Designing a nanobody against a bacterial tyrosine phosphatase domain protein

How can a binder cover exposed hydrophobic side chains while also satisfying the charged groups beside them? This site on a bacterial tyrosine specific protein phosphatases domain-containing protein mixes both kinds of chemistry across helices and loops. Shielding a nonpolar surface from water is generally favorable, whereas burying a polar group without a partner is costly.

Target sequence: MWTWSLNWGEITPYIVVGSCPMTPGDIIRIREETGVSALFSLQHDECLAYWKIDAKAMCHAAKKLKLATMRCPIRDFDVPDMRRNLPRAISTLAHLLRSGHRTYVHCTAGLGRSPLTVLGYLILMENVHKDEAIRLILRGRPDAVPAWEALYGACDDLENLYREDISMRAYELYETGVNQDPLMDWTKAKFAVFKKELIKYVVDQTV

Starting nanobody sequence: DVQLQASGGGSVQAGGSLRLSCVASQNIFKNYQVGWYRQVPGSQRERVALIVHDVIIYAGSVEGRFTISRDNAKNSIYLQMNNLKPEDSAVYYCRAARSSSYWGQGTQVTVSS

Computed backbone of the complex, before any changes:
Amino acid sequence: MWTWSLNWGEITPYIVVGSCPMTPGDIIRIREETGVSALFSLQHDECLAYWKIDAKAMCHAAKKLKLATMRCPIRDFDVPDMRRNLPRAISTLAHLLRSGHRTYVHCTAGLGRSPLTVLGYLILMENVHKDEAIRLILRGRPDAVPAWEALYGACDDLENLYREDISMRAYELYETGVNQDPLMDWTKAKFAVFKKELIKYVVDQTV
Amino acid sequence: DVQLQASGGGSVQAGGSLRLSCVASQNIFKNYQVGWYRQVPGSQRERVALIVHDVIIYAGSVEGRFTISRDNAKNSIYLQMNNLKPEDSAVYYCRAARSSSYWGQGTQVTVSS
């Protein structure tokens, strides 16, 4: 049986992944020991209710410390919900990082939903090879188990959503003849479109 | 629910080899992160080898000596351990993880000087 403790690991100089704060004191400790300027929660309201986390007290504590806060709730142990919400989660993380924040990304345990979001961010927004991305995550969070199925599913969903844009860009690459490989043309076009669209995907959200 | 049964541990002299096996009660190939961990009493469980989708990752201390593999037809993963050292002595656990983690009960490996 898993029991909560406050713990975290640094993934990159700007991304820390960890377990959820349970109290205002935990938020203070996170700020003081990690130096983050933002908190990004993937906890669903069901998680907050189960752990009896006072969301208003947490929000108040973060505000007093001048921490930026964002949420993208994802249901625990729910791969379809992870797949559905992953584009928004990646886009939200990208927004925080582009705003200059060192960000603490968490779910309840910091082993599933938050490593998954960082994995997707590294691959889709930073062009980190999937092998390197997972090695970085497991160095900081050795016990992480990101749901790869959700990430690939989200990529399939994005591909379907933006197929016309991808096709147009892939055809432009094909006409240059640079790659001499239609699959490479498609792949490059696909990830260029994903990055472009994920930058603007998030609607500004108040925590 | 996934049930895992680890086996193949034992006692060997330094420089020897052992092959660990872990059999799963159901298919663990496509959507599971699978691997081997080890634990010395009084220490935290440490990662030894992982298959993460298409990527194989080894702990630095075992790279080049240990080989993880998977046989999907037999619902099994394996750890071939060569050139064993006394510091490899531990209880070895297999793990299969997707949204939850499932652990084998462990198998003892003891390497004598």

All structures and outcomes here come from computation, and no affinity is measured. Residues are numbered sequentially along each chain, not by an antibody scheme. Each mutant is made from and compared with the reference, the best design so far, which is initially the starting nanobody. All substitutions are in the binder.

1. Binder I57 in CDR2 rests against target R135, and binder A97 in CDR3 against target V145. What does I57F/A97T do? Prediction: Affinity is expected to fall sharply, and the mutant cannot be placed reliably on the target. Both side chains grow, so crowding is plausible, but neither substitution can be blamed individually. The reference is unchanged.

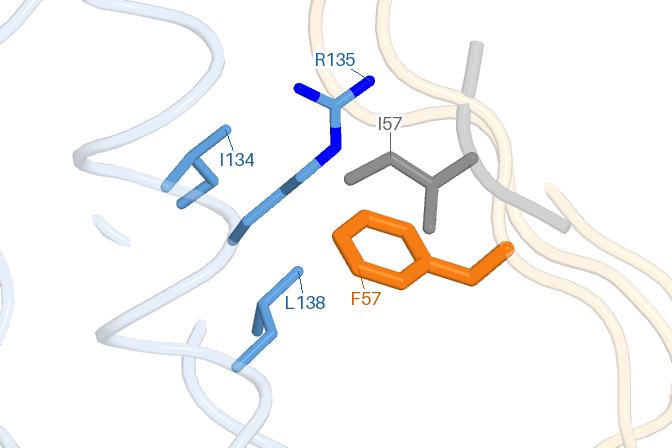
I57F is shown with the old side chain in gray, the new one in orange, and target I134, R135 and L138 in blue. Each close-up shows one of several predicted models, with close polar atoms joined by dashes; the text counts only contacts that most of the models share.

2. What happens with A97Y, which exchanges the methyl group touching target V145 for a phenolic side chain? Prediction: Predicted affinity is much lower, so A97 stays. No dependable model of the complex emerges. A likely explanation is that the space beside this target loop suits a small group better than an aromatic ring.

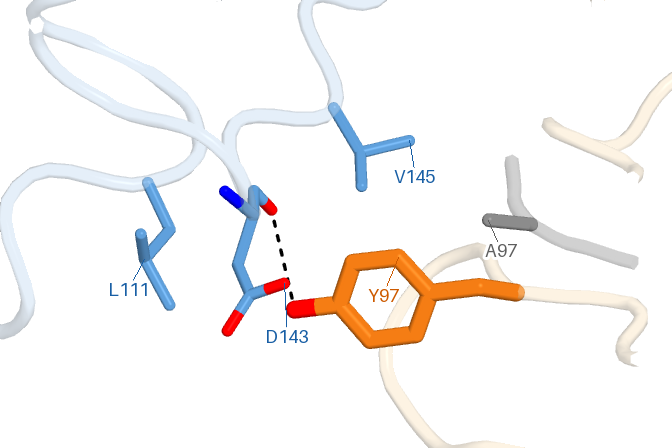
A97Y is shown with target L111, D143 and V145.

3. Binder R95 in CDR3 only grazes target D143 and V145. How does R95I fare? Prediction: This substitution is expected to reduce affinity greatly and is not kept. The binding geometry becomes uncertain, and the sparse original contacts do not explain so large a loss. Arginine may offer attraction to the acidic D143 or support the shape of CDR3.

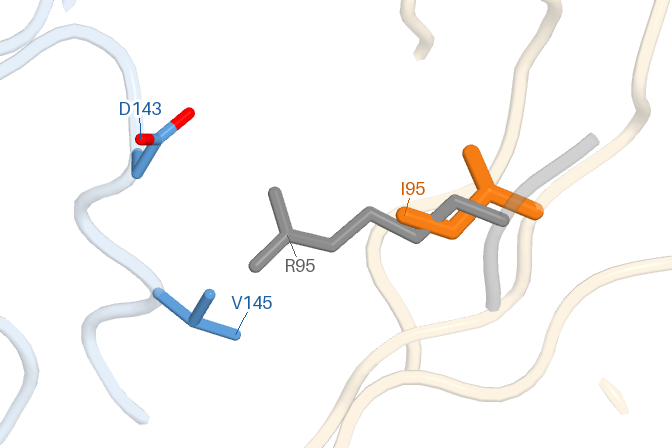
R95I appears beside target D143 and V145.

4. Binder F29 in CDR1 has no consistent contact with the target. What follows from F29L? Prediction: Predicted affinity is essentially unchanged, and the reference keeps F29. Leucine also makes no lasting contact, which suggests that either hydrophobic residue can serve here without much bearing on the interface.

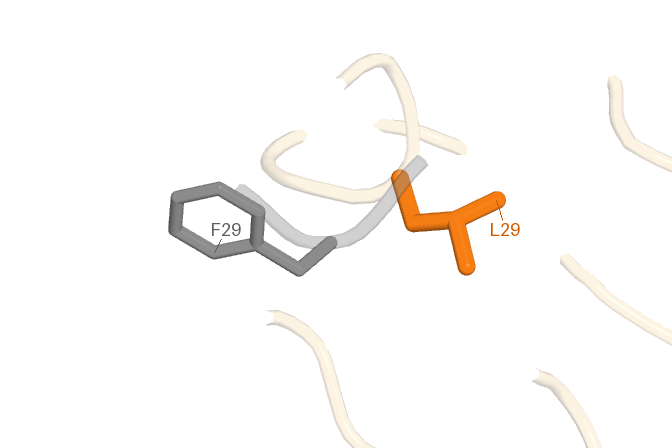
F29L is shown with no target residue near enough to draw.

5. Binder V55 in CDR2 lies against target D131. What is the effect of V55W? Prediction: A large drop in affinity is expected, and the mutant is set aside. Its position on the target is too uncertain to assign contacts. The rigid indole may be too bulky to fit against this target helix.

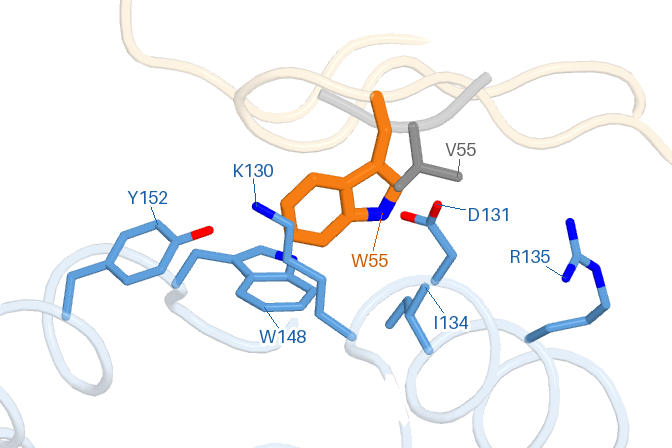
V55W is shown among target K130, D131, I134, R135, W148 and Y152.

6. R95G removes the binder side chain that lightly brushes target D143 and V145. How does affinity respond? Prediction: Predicted affinity is lower, with no reliable bound arrangement, and R95 remains. Since both glycine and isoleucine fall short, arginine's charge or hydrogen bonding may matter, although the contacts do not establish how.

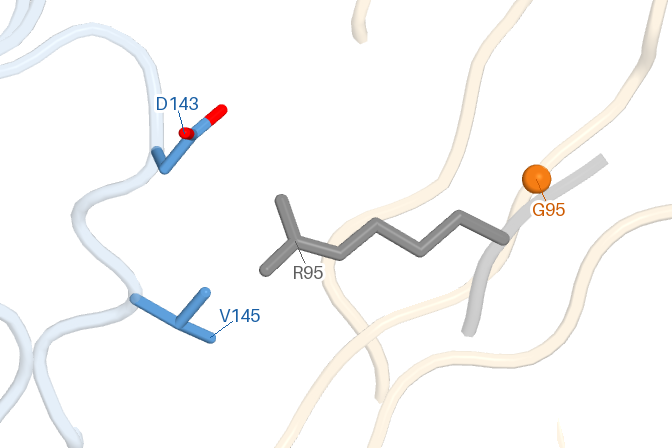
R95G appears with target D143 and V145.

7. Binder S99 in CDR3 touches target F77. What does S99F change? Prediction: The substitution is expected to enhance affinity greatly, and this mutant becomes the reference. F99 maintains the contact with F77 and also reaches target V79. Its ring probably covers this hydrophobic patch far more effectively than a small, polar serine can.

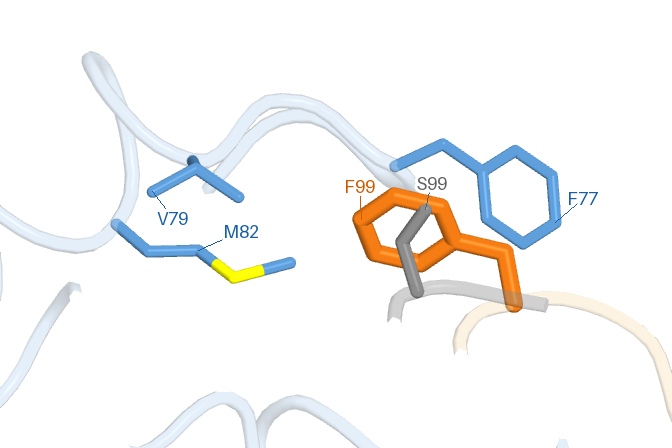
S99F is shown with target F77, V79 and M82.

8. Binder H53 in CDR2 sits against target W148 and Y152, hydrogen bonding to the latter. What results from H53G? Prediction: Affinity is expected to stay about the same, and H53 is retained. Glycine has only faint contact with those rings, but binder D54 now hydrogen bonds to Y152 and is no longer close to the like charge of target D131. Binder V55 also gains contact with target K130 and W148. These adjustments may offset the missing imidazole.

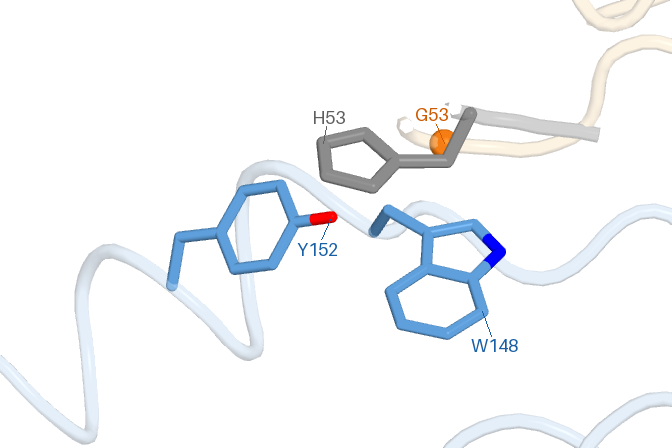
H53G appears beside target W148 and Y152.

9. In the current reference, binder V55 contacts target D131 and I134, while the backbone of its CDR2 neighbor I56 hydrogen bonds to target R135. How does V55I/I56L compare? Prediction: Predicted affinity is higher, and both substitutions enter the reference. I55 keeps valine's contacts and extends to target K130 and W148, while L56 preserves the backbone bond. The close approach of binder D54 to target D131 also disappears. Fuller packing and less repulsion could explain the gain, but neither substitution is tested alone.

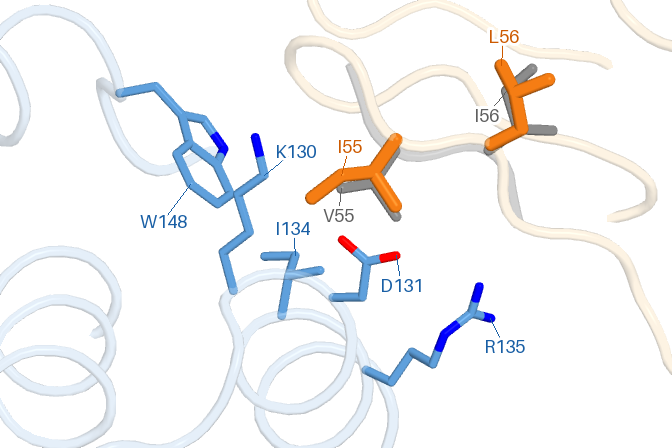
V55I/I56L is shown with target K130, D131, I134, R135 and W148.

10. With I55 and L56 in place, binder H53 still contacts target W148 and hydrogen bonds to target Y152. What does H53G do in this setting? Prediction: It is expected to reduce affinity, so histidine stays. Glycine merely skims W148 and loses Y152, and no compensating contacts appear. Perhaps little is left to gain because the reference already has the extra packing and relief of repulsion seen in mutant 8. The same substitution can thus fare differently as its neighbors change.

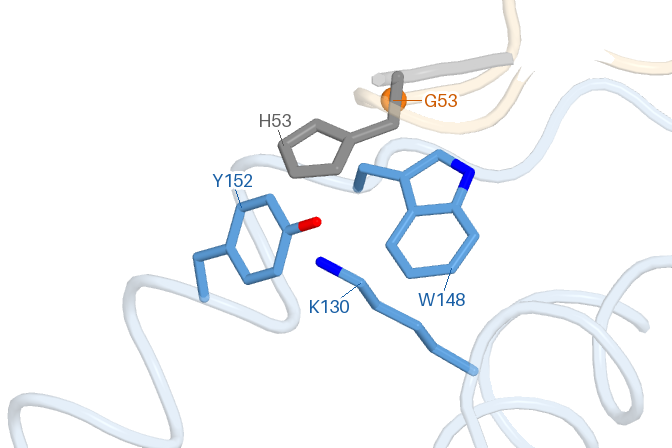
H53G is shown with target K130, W148 and Y152.

11. Binder F99 lies against target F77 and V79. What is the outcome of F99L? Prediction: Predicted affinity is lower, and the reference keeps F99. Leucine touches the same target residues, but binder I55 loses contact with target K130 and W148. The broader aromatic surface may fit the patch better and help seat the nanobody as a whole.

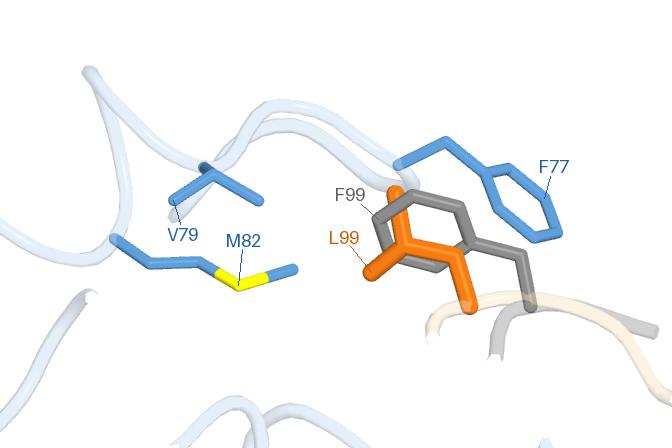
F99L appears with target F77, V79 and M82.

12. Binder I57 leans on target R135. How does I57Q, which introduces an amide, affect binding? Prediction: Much lower affinity is expected, and the mutant is discarded. Q57 makes only glancing contact with target D131, I134 and R135, and the hydrogen bond from binder H53 to target Y152 is lost. Arginine has a hydrocarbon stem beneath its charged tip, which isoleucine probably complements better than polar glutamine does.

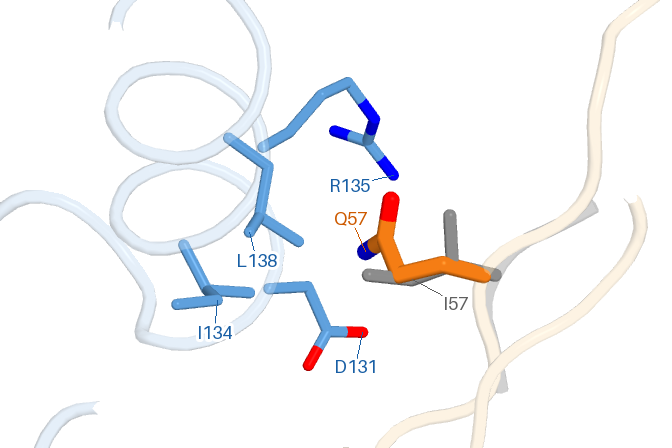
I57Q is shown among target D131, I134, R135 and L138.

13. Binder V52 in CDR2 nestles against target I134 and W148. What happens when V52T replaces a methyl group with a hydroxyl? Prediction: This substitution is expected to enhance affinity and is carried into the reference. T52 still contacts I134 and now hydrogen bonds to W148. Threonine is close to valine in shape, so it likely preserves the fit while adding a polar partner, plausibly for the indole NH.

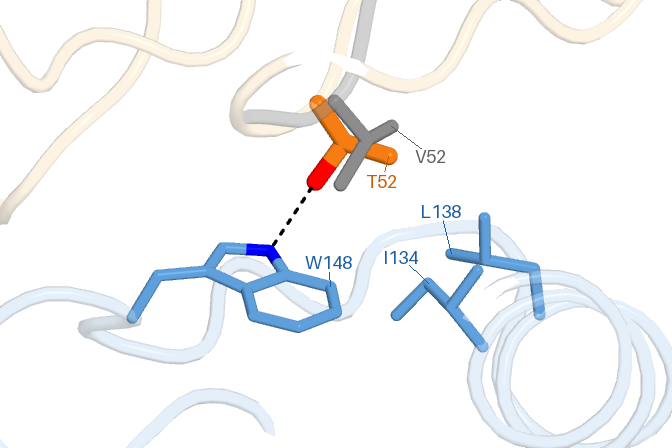
V52T appears beside target I134, L138 and W148.

14. Binder I57 contacts target R135, and binder R98 in CDR3 forms a salt bridge with target E149. How does I57V/R98N fare? Prediction: Predicted affinity is lower, leaving the reference unchanged. V57 only brushes target L138, and N98 scarcely reaches target V145. The salt bridge is gone, as is the contact of binder N31 with E149. New contacts from binder L50 to target L138 and binder F99 to target M82 apparently do not compensate. The contributions of the two substitutions cannot be separated.

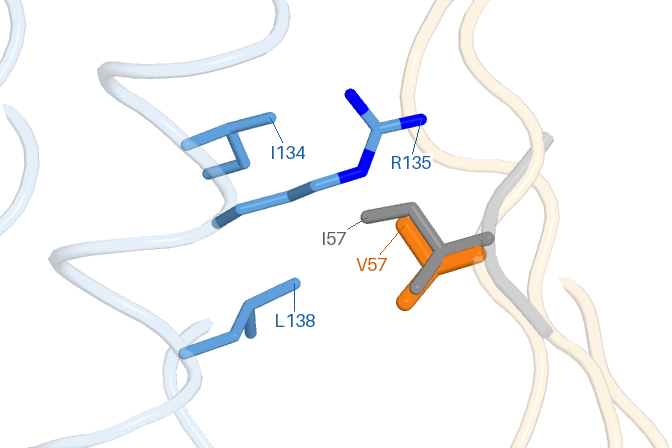
I57V is shown with target I134, R135 and L138.

15. Binder A97 presents its methyl group to target V145. What does A97W do? Prediction: The substitution is expected to reduce affinity greatly and is not adopted. W97 still touches V145, so the contacts alone do not explain the loss. Together with A97Y, the result suggests that a large ring is hard to accommodate here.

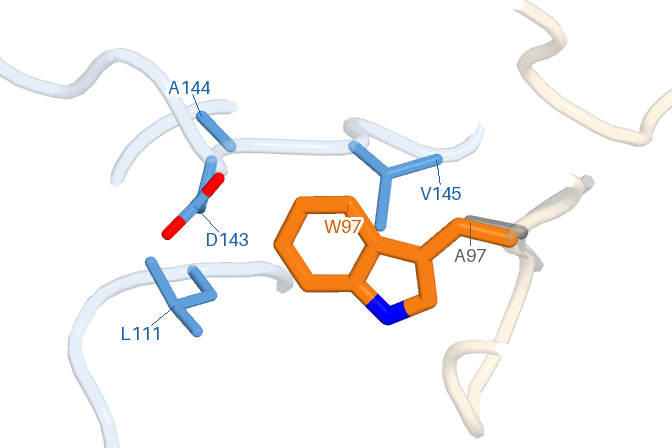
A97W appears with target L111, D143, A144 and V145.

The best design overall is mutant 13, which carries V52T/V55I/I56L/S99F. Its interface is modelled with confidence, and its predicted affinity is much higher than that of the starting nanobody.

Final sequence: DVQLQASGGGSVQAGGSLRLSCVASQNIFKNYQVGWYRQVPGSQRERVALITHDILIYAGSVEGRFTISRDNAKNSIYLQMNNLKPEDSAVYYCRAARFSSYWGQGTQVTVSS

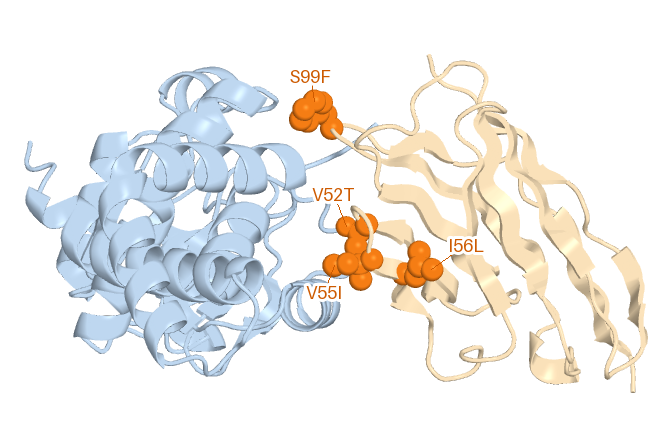
The whole final complex shows the target in pale blue and the binder in pale orange, with side chains that differ from the start as orange spheres.

Against this target, the predictions favor an interface carried mainly by CDR2 and CDR3. In CDR3, they favor an aromatic F99 on target F77 and V79, a small A97 beside target V145, and arginine at 95. Binder R98 supplies a salt bridge to target E149, though its separate value is untested.

In CDR2, the favored residues are T52 for a hydrogen bond to target W148, H53 against target W148 and Y152, and hydrophobic I57 along target R135. A medium-sized aliphatic I55 is favored together with L56, whose backbone bonds to R135, while binder D54 pairs with target K130. Outside these loops, binder N31 touches target E149, and binder Q33 and framework R47 hydrogen bond to the backbones of target A144 and P142, respectively.

The predictions argue against large rings at binder positions 55 and 97, glutamine at 57, serine or leucine at 99, isoleucine or glycine at 95, and glycine at 53 once I55 and L56 are present.